# Reading an Antibody Interface on a MerR-Type Domain

The target is an HTH merR-type domain-containing protein from Candidatus Roizmanbacteria, a member of a family known for binding DNA. The binder is an antibody Fv, with its heavy chain variable domain written HC and its light chain variable domain LC.

Target sequence: MSDKPKNQPSVSLDNLPDLMTIKEVSHLLRVSPLTIKRWGKKGKLPAIRINSRGDRRYKKEVILRLLGEEKKEE

Starting antibody: VH: QVQLPESGPRLVKPSETLSLTCSVSGESINSLVSQWTWIRQHPGKGLEWIGNIFQDGDTNYSPSLKTRLTISIDTSKNQFYLRLNSATAADTAVYYCARMTIGIDSSSNLLNSLPVWGQGTTVTVSS VL: DIVMTQSPLSLPVTPGEPASISCRSSQSLLYINGITFHDWYLQKPGQSPQLLIYLVSKRASGVPDRFSGSGSGTYFTLKISRVEAEDVGVYYCMQQGVDSITFGQGTKVEIK

Co-folded model of the target and the binder:
Amino acid sequence: MSDKPKNQPSVSLDNLPDLMTIKEVSHLLRVSPLTIKRWGKKGKLPAIRINSRGDRRYKKEVILRLLGEEKKEE
Amino acid sequence: QVQLPESGPRLVKPSETLSLTCSVSGESINSLVSQWTWIRQHPGKGLEWIGNIFQDGDTNYSPSLKTRLTISIDTSKNQFYLRLNSATAADTAVYYCARMTIGIDSSSNLLNSLPVWGQGTTVTVSS
Amino acid sequence: DIVMTQSPLSLPVTPGEPASISCRSSQSLLYINGITFHDWYLQKPGQSPQLLIYLVSKRASGVPDRFSGSGSGTYFTLKISRVEAEDVGVYYCMQQGVDSITFGQGTKVEIK
């Protein structure tokens, strides 16, 4: 029935970095870093390790795909 | 359309466990980013978040309830549950389940983080 | 823990006139690239809460354009440009964090 509200500013995700830190992913998805790590171990949200400490990065394209699958607005 | 009816006993005796079920229809509970949420409202008072659970069983609990609180999920039944141990009269409230999530449109703009709320069920804790 | 404080807690209104409700958070809600997960809900008498405004300023589906949200950081405002009788109820602001959600105390809007 209803569309998305007309004539309202869009909140674009284009400005997010192409490789996101776990903190950035956590704050976008409203999900704790512990949950994000668990999703990585299950293969649901793979991480790239970028140094000897094993710091995690997440491809923005993967995050956007997850969000696009949710179909939340009619 | 997504619906979230709450069910369970409406009267709970003090010291017993308050138990509620939220039955999800119109959508799979197995959505990775959805937060399956419990919220309550005491008589004449405002809204209080209780906690949430993800499809993989990870939870967040309100600090004030954490020691008595268990939220669980059964994805095969498309349901999630609230257990609040050692009930007291202070737990008398209307209990809502809700889905909290976010999404994007085809141009990668954030869409409405549209919560879906159940109709609420009143639970009274009384002798 | 983030505390959300609304003002006023009671707001008698005259139909046709503007109304404004403020919400202050105990910590900044400013986030990546200006994204802030701050919402406004209306609970009409006898009903479940319904979403009015999300992401600070975006109206939910079906919400009339007389409702607007604004703010950033720690201070947020809901405005009703011309109050109608159907607007009575309790308005709540809400913040959504990564491991918790908190509501304001509510602002009761009623016809005077």
């Amino acid at each position: 029935m209803s569309d998305k509200p007309k004539n309202q500013p869009s909140v674009s995700l284009d400005n997010l970095p192409d490789l996101m830190t776990i903190k950035e992913v956590s704050h976008l998805l409203r999900v704790s870093p512990l949950t994000i790590k668990r999703w990585g171990k299950k293969g649901k949200l793979p991480a790239i390790r970028i140094n000897s400490r094993g710091d995690r990065r997440y491809k923005k394209e993967v995050i956007l795909r997850l969000l696009g699958e949710e179909k939340k607005e009619e | 359309q997504v619906q979230l009816p709450e069910s369970g006993p409406r009267l709970v005796k003090p010291s017993e466990t308050l138990s509620l079920t939220c039955s999800v229809s119109g959508e799979s509970i197995n959505s990775l980013v959805s937060q399956w949420t419990w919220i309550r409202q005491h008589p004449g008072k405002g809204l209080e978040w209780i906690g949430n659970i993800f499809q993989d069983g990870d939870t967040n609990y309100s600090p004030s309830l954490k020691t008595r609180l268990t939220i669980s999920i059964d994805t095969s039944k498309n349901q999630f549950y609230l257990r609040l141990n050692s009930a007291t009269a202070a737990d008398t409230a209307v209990y809502y389940c809700a889905r909290m999530t976010i999404g994007i449109d085809s141009s990668s703009n954030l869409l409405n983080s549209l919560p879906v709320w159940g109709q609420g069920t009143t639970v009274t804790v009384s002798s | 823990d983030i505390v959300m404080t609304q003002s006023p807690l009671s707001l008698p209104v005259t139909p046709g006139e503007p109304a404004s409700i403020s919400c202050r958070s105990s910590q900044s809600l400013l986030y990546i690239n200006g994204i802030t997960f701050h919402d406004w809900y209306l609970q009409k008498p006898g009903q479940s809460p319904q979403l009015l405004i999300y992401l600070v300023s975006k109206r939910a589906s079906g919400v009339p354009d007389r409702f607007s949200g604004s703010g950033s950081g720690t201070y947020f405002t809901l405005k009703i440009s011309r109050v109608e009788a159907e607007d009575v109820g309790v308005y709540y602001c809400m913040q959504q964090g990564v491991d918790s959600i908190t509501f304001g105390q509510g602002t009761k809007v009623e016809i005077k």

All structures and outcomes here were computed, not measured, so any effect on binding is a prediction. Residues are numbered sequentially along each chain.

## The site

The antibody sat on a mostly helical face of the target. HC covered target Trp39, Lys42 and Lys44 with its first two loops. Its third loop ran along target Leu64, Leu67 and Leu13. LC covered target Val11, His27 and Arg30. The site therefore mixed nonpolar surface with several positive charges.

In the starting design, HC Asp56 formed a salt bridge with target Lys42, and HC Asp58 formed one with target Arg38. HC Phe54 lay against target Val31 and Trp39, while HC Ile104 met target Leu64, Leu67 and Gly68. On the other chain, LC Tyr31 contacted target His27, LC Ile35 contacted target Val11, and LC Phe37 contacted target Arg30.

Each variant below was compared with the reference, meaning the best design up to that point. The starting design was the first reference.

## HC serine 31 to asparagine, isoleucine 102 to methionine, serine 108 to arginine

This variant, with HC serine 31 to asparagine, isoleucine 102 to methionine and serine 108 to arginine, was neither favored nor disfavored by the calculation, and the reference stayed. HC Ser31 had hydrogen-bonded to target Glu70, and Asn31 made no lasting contact. Met102 kept target Leu67 and added Leu29. Arg108 kept the backbone pairing with target Leu13 and gained salt bridges with target Asp14 and Glu69, as expected from opposite charges. The pose also shifted, costing HC Leu32 its contact with target Trp39, so gains and losses may have offset each other.

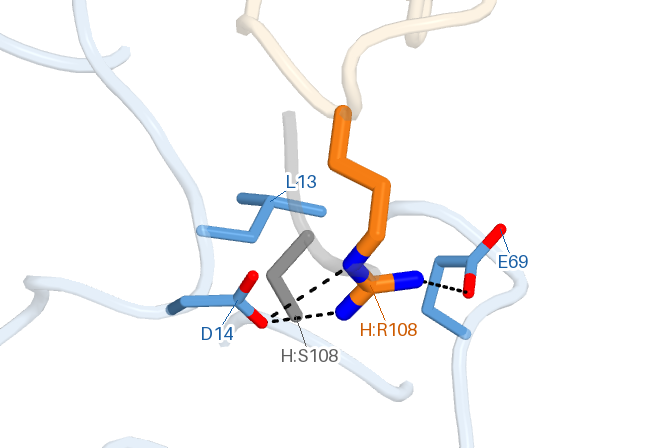
HC serine 108 to arginine near target Leu13, Asp14 and Glu69, with the old binder laid onto the new pose; the old side chain is gray, the new one orange and the target's residues blue. Only one of the repeated predictions is pictured each time, with dashes for its possible hydrogen bonds; the description keeps to bonds found in a majority of the models.

## HC phenylalanine 54 to aspartate, isoleucine 102 to leucine, asparagine 112 to glutamate

With HC phenylalanine 54 to aspartate, isoleucine 102 to leucine and asparagine 112 to glutamate, the variant was strongly disfavored by the calculation. The reference was kept. Its Phe54 lay on target Val31 and Trp39, its Ile102 on target Leu67, and its Asn112 only grazed target Lys72 and Glu73. No reliable pose was predicted for the variant, so its new contacts are unknown. A plausible contributor is the charged, smaller aspartate replacing a nonpolar ring, though the three edits were not separated.

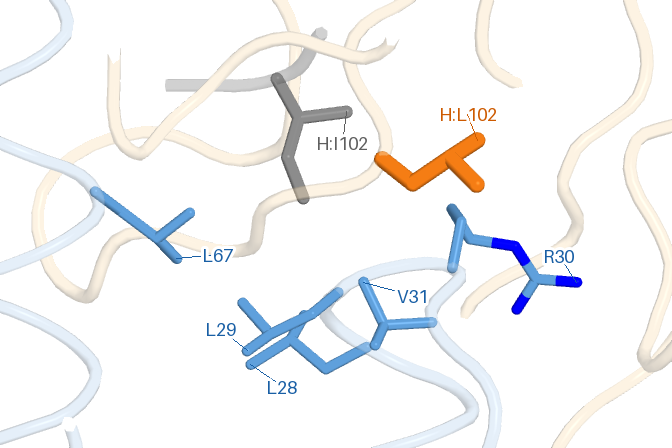
HC isoleucine 102 to leucine near target Leu28, Leu29, Arg30, Val31 and Leu67, with the variant laid onto the earlier design's pose.

## HC valine 33 to proline, glycine 103 to asparagine

The calculation disfavored the variant carrying HC valine 33 to proline and glycine 103 to asparagine, and the reference did not change. Val33 had rested against target Trp39 and Glu70, and Gly103 had come only lightly near target Leu67 and Lys72. The variant's pose was too uncertain to read. Proline restricts its own backbone, which may have disturbed the first HC loop, but asparagine 103 could equally have mattered.

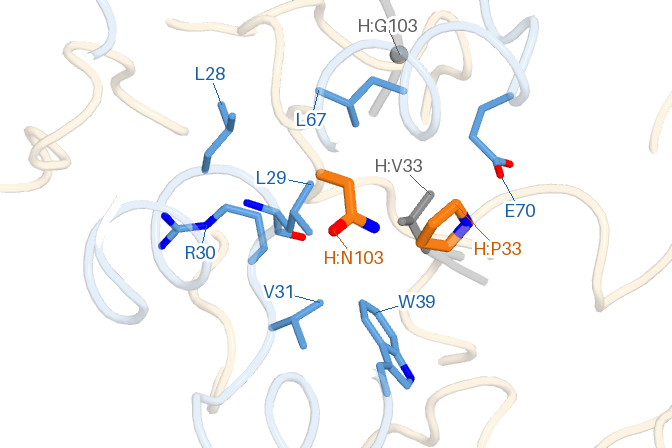
HC valine 33 to proline and glycine 103 to asparagine near target Leu28, Leu29, Arg30, Val31, Trp39, Leu67 and Glu70, with the variant laid onto the earlier design's pose.

## HC leucine 111 to isoleucine; LC tyrosine 31 to tryptophan, phenylalanine 37 to alanine, arginine 59 to leucine

Four edits came together: HC leucine 111 to isoleucine, and LC tyrosine 31 to tryptophan, phenylalanine 37 to alanine and arginine 59 to leucine. The calculation strongly disfavored them, leaving the reference in place. In that reference, LC Tyr31 met target His27, LC Phe37 met target Arg30, and LC Arg59 contacted target Gln8, also bonding to it through its own backbone. HC Leu111 made only slight contact with target Glu73. The new arrangement could not be predicted with confidence. Alanine is much smaller than phenylalanine and not aromatic, so lost cover over target Arg30 is one possible reason.

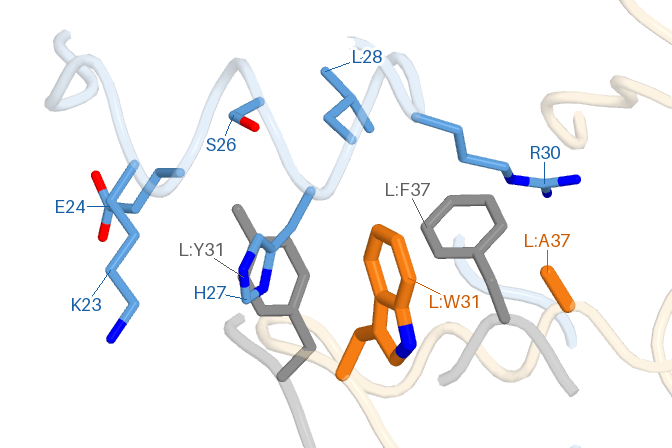
LC tyrosine 31 to tryptophan and phenylalanine 37 to alanine near target Lys23, Glu24, Ser26, His27, Leu28 and Arg30.

## HC aspartate 58 to glutamate, asparagine 109 to phenylalanine; LC tyrosine 31 to methionine, glycine 97 to leucine

HC aspartate 58 to glutamate and asparagine 109 to phenylalanine, joined by LC tyrosine 31 to methionine and glycine 97 to leucine, were strongly disfavored by the calculation. The reference stood. HC Asp58 had hydrogen-bonded to target Thr35 and paired with target Arg38; HC Asn109 had touched target Ser10. LC Tyr31 had met target His27, with LC Gly97 just reaching target Arg30. No trustworthy pose followed. Glutamate keeps the negative charge, so loss of charge at 58 cannot be the explanation. Leucine's added bulk at LC 97 may have crowded the interface.

## HC aspartate 56 to tryptophan; LC glycine 97 to tryptophan

The variant pairing HC aspartate 56 to tryptophan with LC glycine 97 to tryptophan was strongly disfavored by the calculation, so the reference remained. Asp56 had hydrogen-bonded to target Trp39 and formed a salt bridge with target Lys42. Gly97 had been only a light neighbor of target Arg30. The modelled pose was not dependable. Tryptophan carries no negative charge to answer target Lys42, a likely part of the loss, although the second tryptophan prevents a firm assignment.

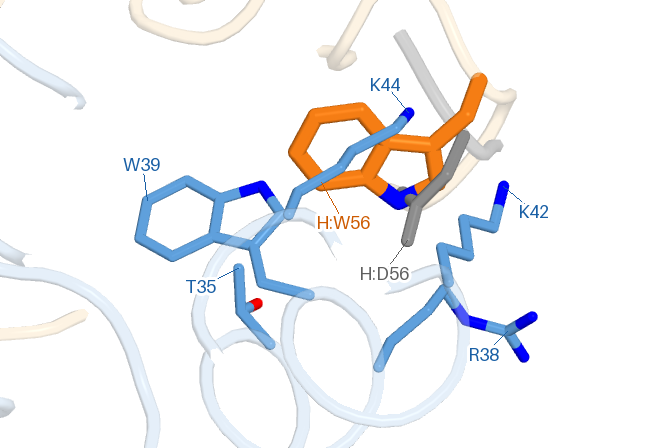
HC aspartate 56 to tryptophan near target Thr35, Arg38, Trp39, Lys42 and Lys44.

## HC glutamate 27 to aspartate, glycine 103 to serine; LC tyrosine 31 to phenylalanine, glutamine 96 to alanine

Next came HC glutamate 27 to aspartate and glycine 103 to serine, with LC tyrosine 31 to phenylalanine and glutamine 96 to alanine. The calculation strongly disfavored the set, and the reference was retained. HC Glu27 had no lasting contact to lose, and HC Gly103 had only light ones. LC Tyr31 had met target His27, while LC Gln96 had lain against target Arg30 and bonded to it through its own backbone. The new contacts could not be read reliably. Alanine's smaller side chain at LC 96 may have left target Arg30 less covered.

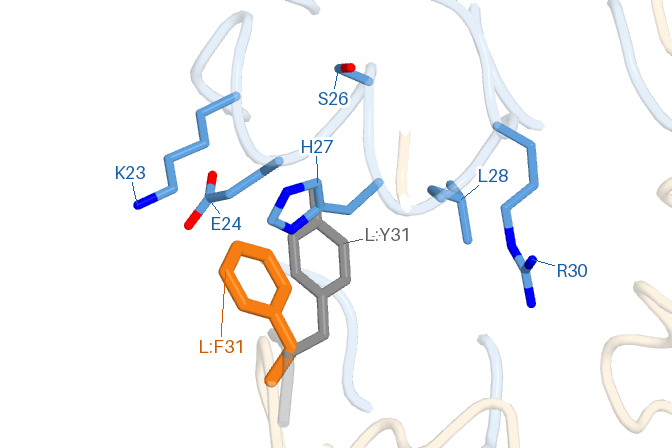
LC tyrosine 31 to phenylalanine near target Lys23, Glu24, Ser26, His27, Leu28 and Arg30.

## HC serine 108 to arginine; LC isoleucine 35 to phenylalanine

HC serine 108 to arginine and LC isoleucine 35 to phenylalanine together were favored by the calculation, and this variant became the reference. Arg108 kept the backbone pairing with target Leu13 and added contact with target Leu64. LC Ile35 had touched only target Val11; Phe35 reached Val11, Leu13 and Leu28. Its larger nonpolar surface probably helped. The pose shifted too, bringing HC Ile102 onto target Leu29 and HC Ile104 onto target Leu13, while HC Asn109 lost target Ser10. Arginine 108 had made no net difference in its earlier combination, but neither edit was tested alone.

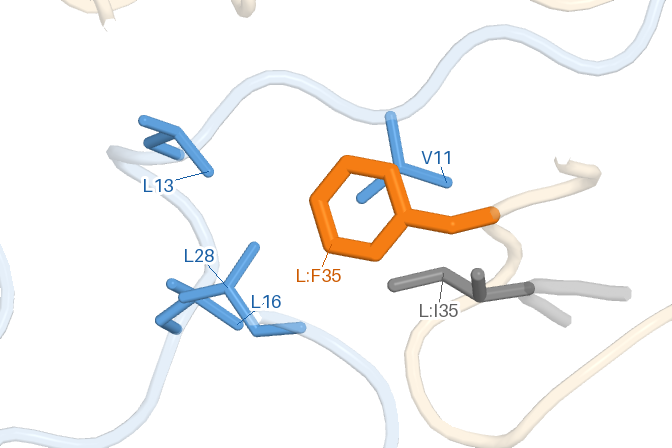
LC isoleucine 35 to phenylalanine near target Val11, Leu13, Leu16 and Leu28.

## HC leucine 32 to isoleucine, valine 33 to arginine; LC isoleucine 32 to valine

Adding HC leucine 32 to isoleucine, HC valine 33 to arginine and LC isoleucine 32 to valine was favored by the calculation, giving a new reference. HC Ile32 kept its predecessor's neighbors, target Trp39, Lys44 and Leu66. LC Val32 likewise kept target Lys23, Glu24 and His27. The clear change was at HC 33: valine had touched target Trp39, whereas arginine lay along target Leu66 and Leu67. Its longer side chain plausibly allowed that reach. HC Ile104 also gained a backbone pairing with target Leu67, while HC Ser31 lost its hydrogen bond to target Glu70.

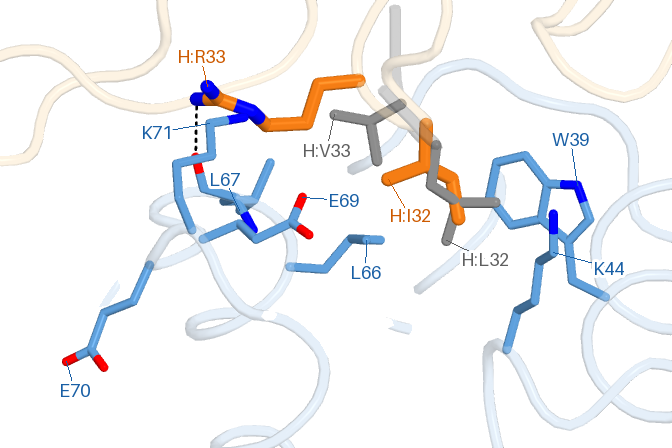
HC valine 33 to arginine and leucine 32 to isoleucine near target Trp39, Lys44, Leu66, Leu67, Glu69, Glu70 and Lys71.

## HC leucine 111 to valine; LC asparagine 33 to aspartate, phenylalanine 35 to tryptophan

HC leucine 111 to valine, LC asparagine 33 to aspartate and LC phenylalanine 35 to tryptophan made a variant that the calculation strongly disfavored. The reference held. LC Trp35 covered target Val11 and Leu28 as phenylalanine had, and added Leu13, so its own contacts do not explain the result. LC Asp33 lost the contact with target Leu16; a negative charge in this largely nonpolar corner may have been unwelcome. HC Val111 lost only a slight touch on target Arg30. New hydrogen bonds from HC Asn112 to the backbone of target Leu29, and from the backbone of LC Gln96 to target Arg30, did not rescue the prediction.

## HC aspartate 56 to proline, glycine 103 to tyrosine, leucine 111 to phenylalanine

The variant with HC aspartate 56 to proline, glycine 103 to tyrosine and leucine 111 to phenylalanine was disfavored by the calculation, and the reference carried on. None of the three new residues held a lasting contact. Pro56 gave up the hydrogen bond to target Trp39 and the salt bridge with target Lys42, a probable cost because proline's side chain has no charge. The pose shifted, and HC Phe54 also left target Trp39. New backbone pairings at target Leu13 and Val11 did not make up the difference.

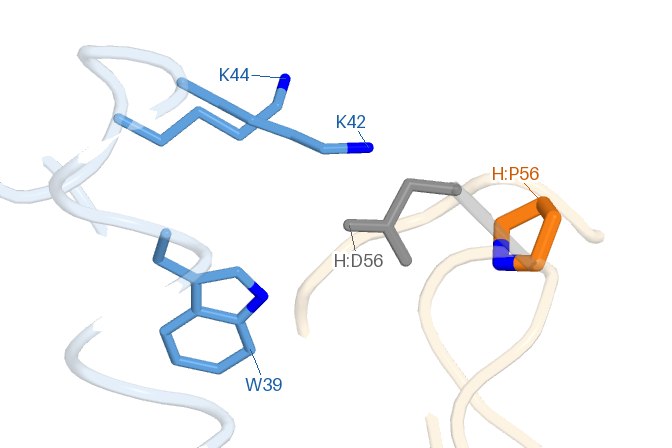
HC aspartate 56 to proline near target Trp39, Lys42 and Lys44.

## HC isoleucine 104 to aspartate; LC phenylalanine 35 to tyrosine

HC isoleucine 104 to aspartate combined with LC phenylalanine 35 to tyrosine was strongly disfavored by the calculation. The reference was unchanged. Ile104 had been set among target Leu13, Leu67 and Gly68, with a backbone pairing to Leu67; Phe35 had covered target Val11 and Leu28. The variant's pose could not be trusted. Placing a charge among those leucines is a reasonable suspect, but tyrosine 35 also added a polar group to a nonpolar patch.

## LC tyrosine 31 to asparagine, asparagine 33 to glycine

LC tyrosine 31 to asparagine with LC asparagine 33 to glycine was disfavored by the calculation, so the reference stayed. Asn31 kept contact with target His27 and even hydrogen-bonded to its backbone. Gly33 lost the firm contact with target Leu16, leaving only faint touches nearby. Meanwhile LC Val32 lost target Lys23 and His27, while HC Asp56 gained a salt bridge with target Arg38. These mixed changes do not settle why the variant fell behind.

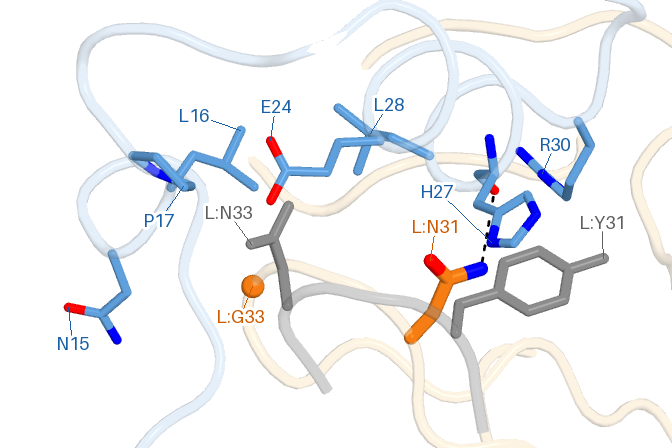
LC asparagine 33 to glycine and tyrosine 31 to asparagine near target Asn15, Leu16, Pro17, Glu24, His27, Leu28 and Arg30.

## HC isoleucine 32 to valine, arginine 33 to isoleucine; LC phenylalanine 35 to tyrosine, phenylalanine 37 to isoleucine

HC isoleucine 32 to valine and arginine 33 to isoleucine, plus LC phenylalanine 35 to tyrosine and phenylalanine 37 to isoleucine, were strongly disfavored by the calculation. The reference persisted. HC Val32 kept target Leu66 but lost Trp39 and Lys44, and HC Ile33 kept Leu67 but lost Leu66. Both new side chains are smaller, which may explain the reduced reach. LC Tyr35 kept target Val11 but not Leu28; LC Ile37 still touched target Arg30. HC Ile104 also lost its backbone pairing with target Leu67 as the pose shifted.

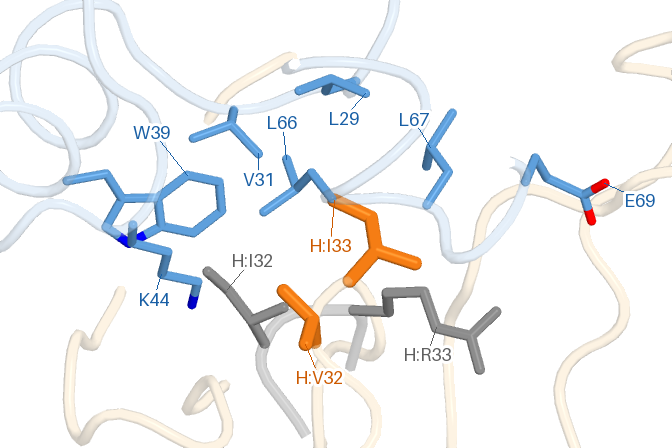
HC arginine 33 to isoleucine and isoleucine 32 to valine near target Leu29, Val31, Trp39, Lys44, Leu66, Leu67 and Glu69.

## HC isoleucine 102 to methionine; LC tyrosine 31 to glutamate

For HC isoleucine 102 to methionine with LC tyrosine 31 to glutamate, the calculation found essentially no preference, and the reference was not replaced. Met102 kept the same partners, target Leu29 and Leu67. Glu31 exchanged an aromatic contact with target His27 for a hydrogen bond to it and a salt bridge with target Arg30, a sensible match of charges. Against that, HC Gln35 lost its hydrogen bond to the backbone of target Arg30, and HC Ile104 lost its backbone pairing with target Leu67. A balance of gains and losses would fit the tie.

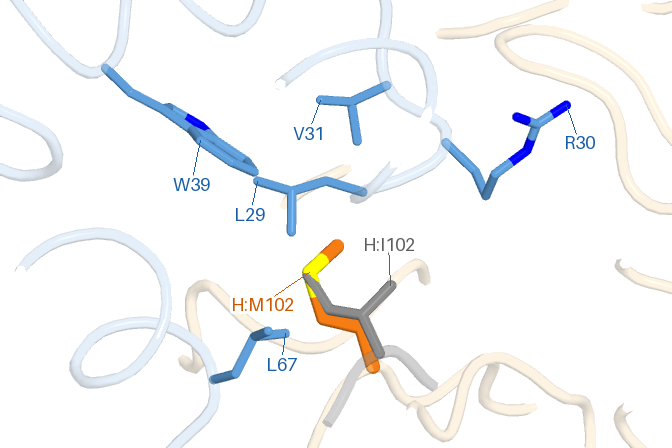
HC isoleucine 102 to methionine near target Leu29, Arg30, Val31, Trp39 and Leu67.

## HC phenylalanine 54 to leucine, methionine 100 to valine, isoleucine 102 to methionine; LC valine 32 to serine

HC phenylalanine 54 to leucine, methionine 100 to valine and isoleucine 102 to methionine, together with LC valine 32 to serine, were favored by the calculation, and the variant became the reference. HC Leu54 kept target Trp39 but released Val31 and Thr35. Met102 held target Leu29 and Leu67 and now also met Trp39, which may have helped. HC residue 100 had no lasting contact before or after. LC Ser32 gave up nearly everything Val32 had touched, leaving a faint brush with target Glu24, so those contacts were evidently not essential. Which edit drove the gain is unknown.

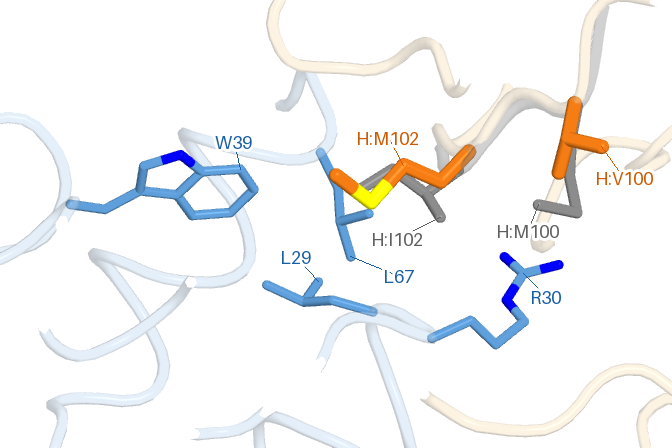
HC isoleucine 102 to methionine and methionine 100 to valine near target Leu29, Arg30, Trp39 and Leu67.

## HC aspartate 58 to phenylalanine, arginine 108 to lysine

HC aspartate 58 to phenylalanine and arginine 108 to lysine left the calculation indifferent, and the reference was kept. Phe58 lost the hydrogen bond to target Thr35 and the salt bridge with target Arg38, but still lay against Arg38 and added Leu34. HC Asp56 formed a salt bridge with target Arg38 instead, at the price of its hydrogen bond to target Trp39. That replacement charge pairing may explain the small net effect. Lys108 preserved the positive charge and touched target Leu13 only lightly.

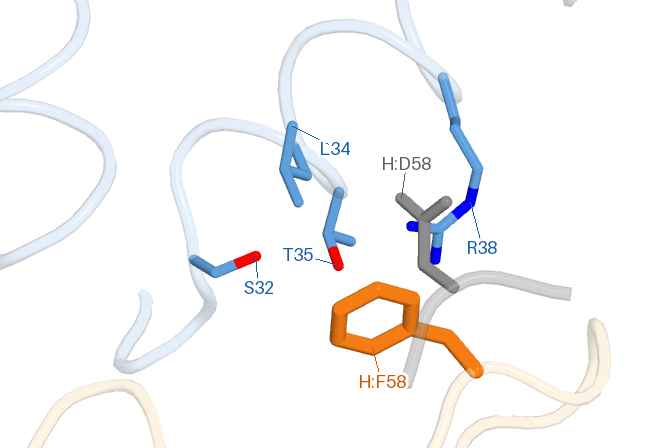
HC aspartate 58 to phenylalanine near target Ser32, Leu34, Thr35 and Arg38.

## HC leucine 54 to asparagine, methionine 102 to isoleucine; LC phenylalanine 37 to asparagine, valine 98 to isoleucine

HC leucine 54 to asparagine and methionine 102 to isoleucine, with LC phenylalanine 37 to asparagine and valine 98 to isoleucine, were strongly disfavored by the calculation. The reference was not displaced. HC Asn54 lost target Trp39, and HC Ile102 kept only Leu29, losing Trp39 and Leu67. LC Asn37 still touched target Arg30. LC Ile98 kept target His27 and gained Val31, but lost Ser26 and the backbone pairing with Ser32. Polar asparagine is a poorer match than leucine for the broad face of target Trp39, a likely contributor among four edits.

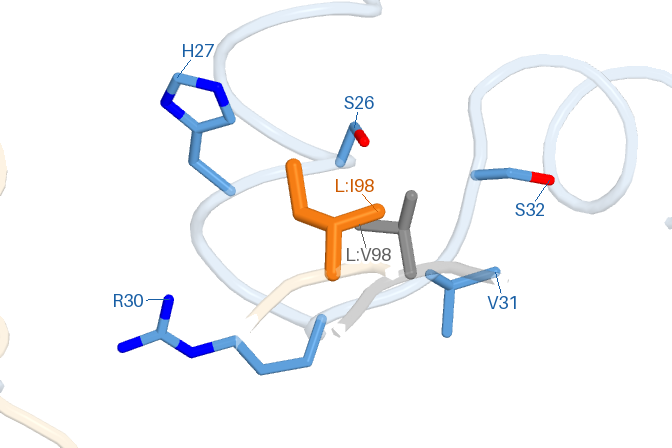
LC valine 98 to isoleucine near target Ser26, His27, Arg30, Val31 and Ser32.

## The final design

The best design overall was the variant that introduced HC Leu54, Val100 and Met102 with LC Ser32, built on the earlier favored edits. The calculation strongly favored it over the starting antibody, with moderate confidence in its predicted interface.

Final antibody: VH: QVQLPESGPRLVKPSETLSLTCSVSGESINSIRSQWTWIRQHPGKGLEWIGNILQDGDTNYSPSLKTRLTISIDTSKNQFYLRLNSATAADTAVYYCARVTMGIDSSRNLLNSLPVWGQGTTVTVSS VL: DIVMTQSPLSLPVTPGEPASISCRSSQSLLYSNGFTFHDWYLQKPGQSPQLLIYLVSKRASGVPDRFSGSGSGTYFTLKISRVEAEDVGVYYCMQQGVDSITFGQGTKVEIK

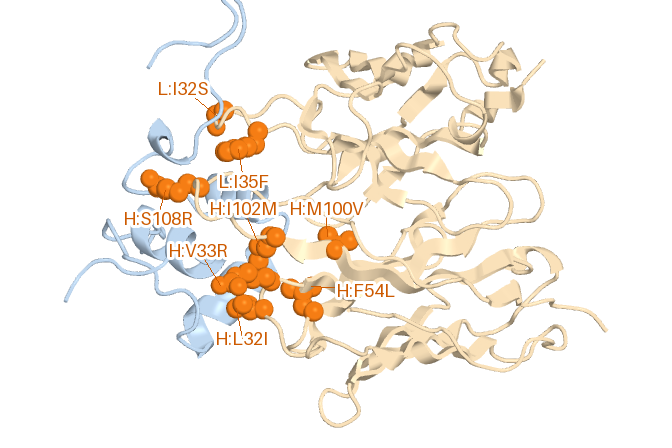
The whole final complex, with the target pale blue, the binder pale orange, and the side chains that differ from the start shown as orange spheres.

## What this target wants from a binder

The predictions favor a nonpolar core around target Trp39, Leu67 and Leu13. HC 54 should be nonpolar: phenylalanine and leucine both served, while aspartate and asparagine appeared only in strongly disfavored variants. HC 102 suits methionine or isoleucine, with methionine at least as good in most settings. HC 104 is best left as isoleucine, since the one variant placing a charge there fared badly. HC 32 suits isoleucine, and arginine at HC 33 can reach along target Leu66 and Leu67.

Around this core, negative charge should face the target's positive residues. HC Asp56 is the clearer case, because both variants that removed it were disfavored. HC Asp58 looks more replaceable: phenylalanine was tolerated there when HC Asp56 could pair with target Arg38. HC 108 accepts arginine or lysine.

On LC, phenylalanine is the best-supported choice at 35, over target Val11, Leu13 and Leu28; tryptophan and tyrosine there never appeared in a favored variant. Phenylalanine should also stay at 37 beside target Arg30, as every variant replacing it was strongly disfavored. LC 31 is less clear, though glutamate was tolerated. LC 32 can be small and polar.

The predictions advise against bulk at LC 97, proline at HC 33 or 56, and changes at HC 103 or LC 33. Most of these warnings come from combined edits, so they are cautions rather than proven rules.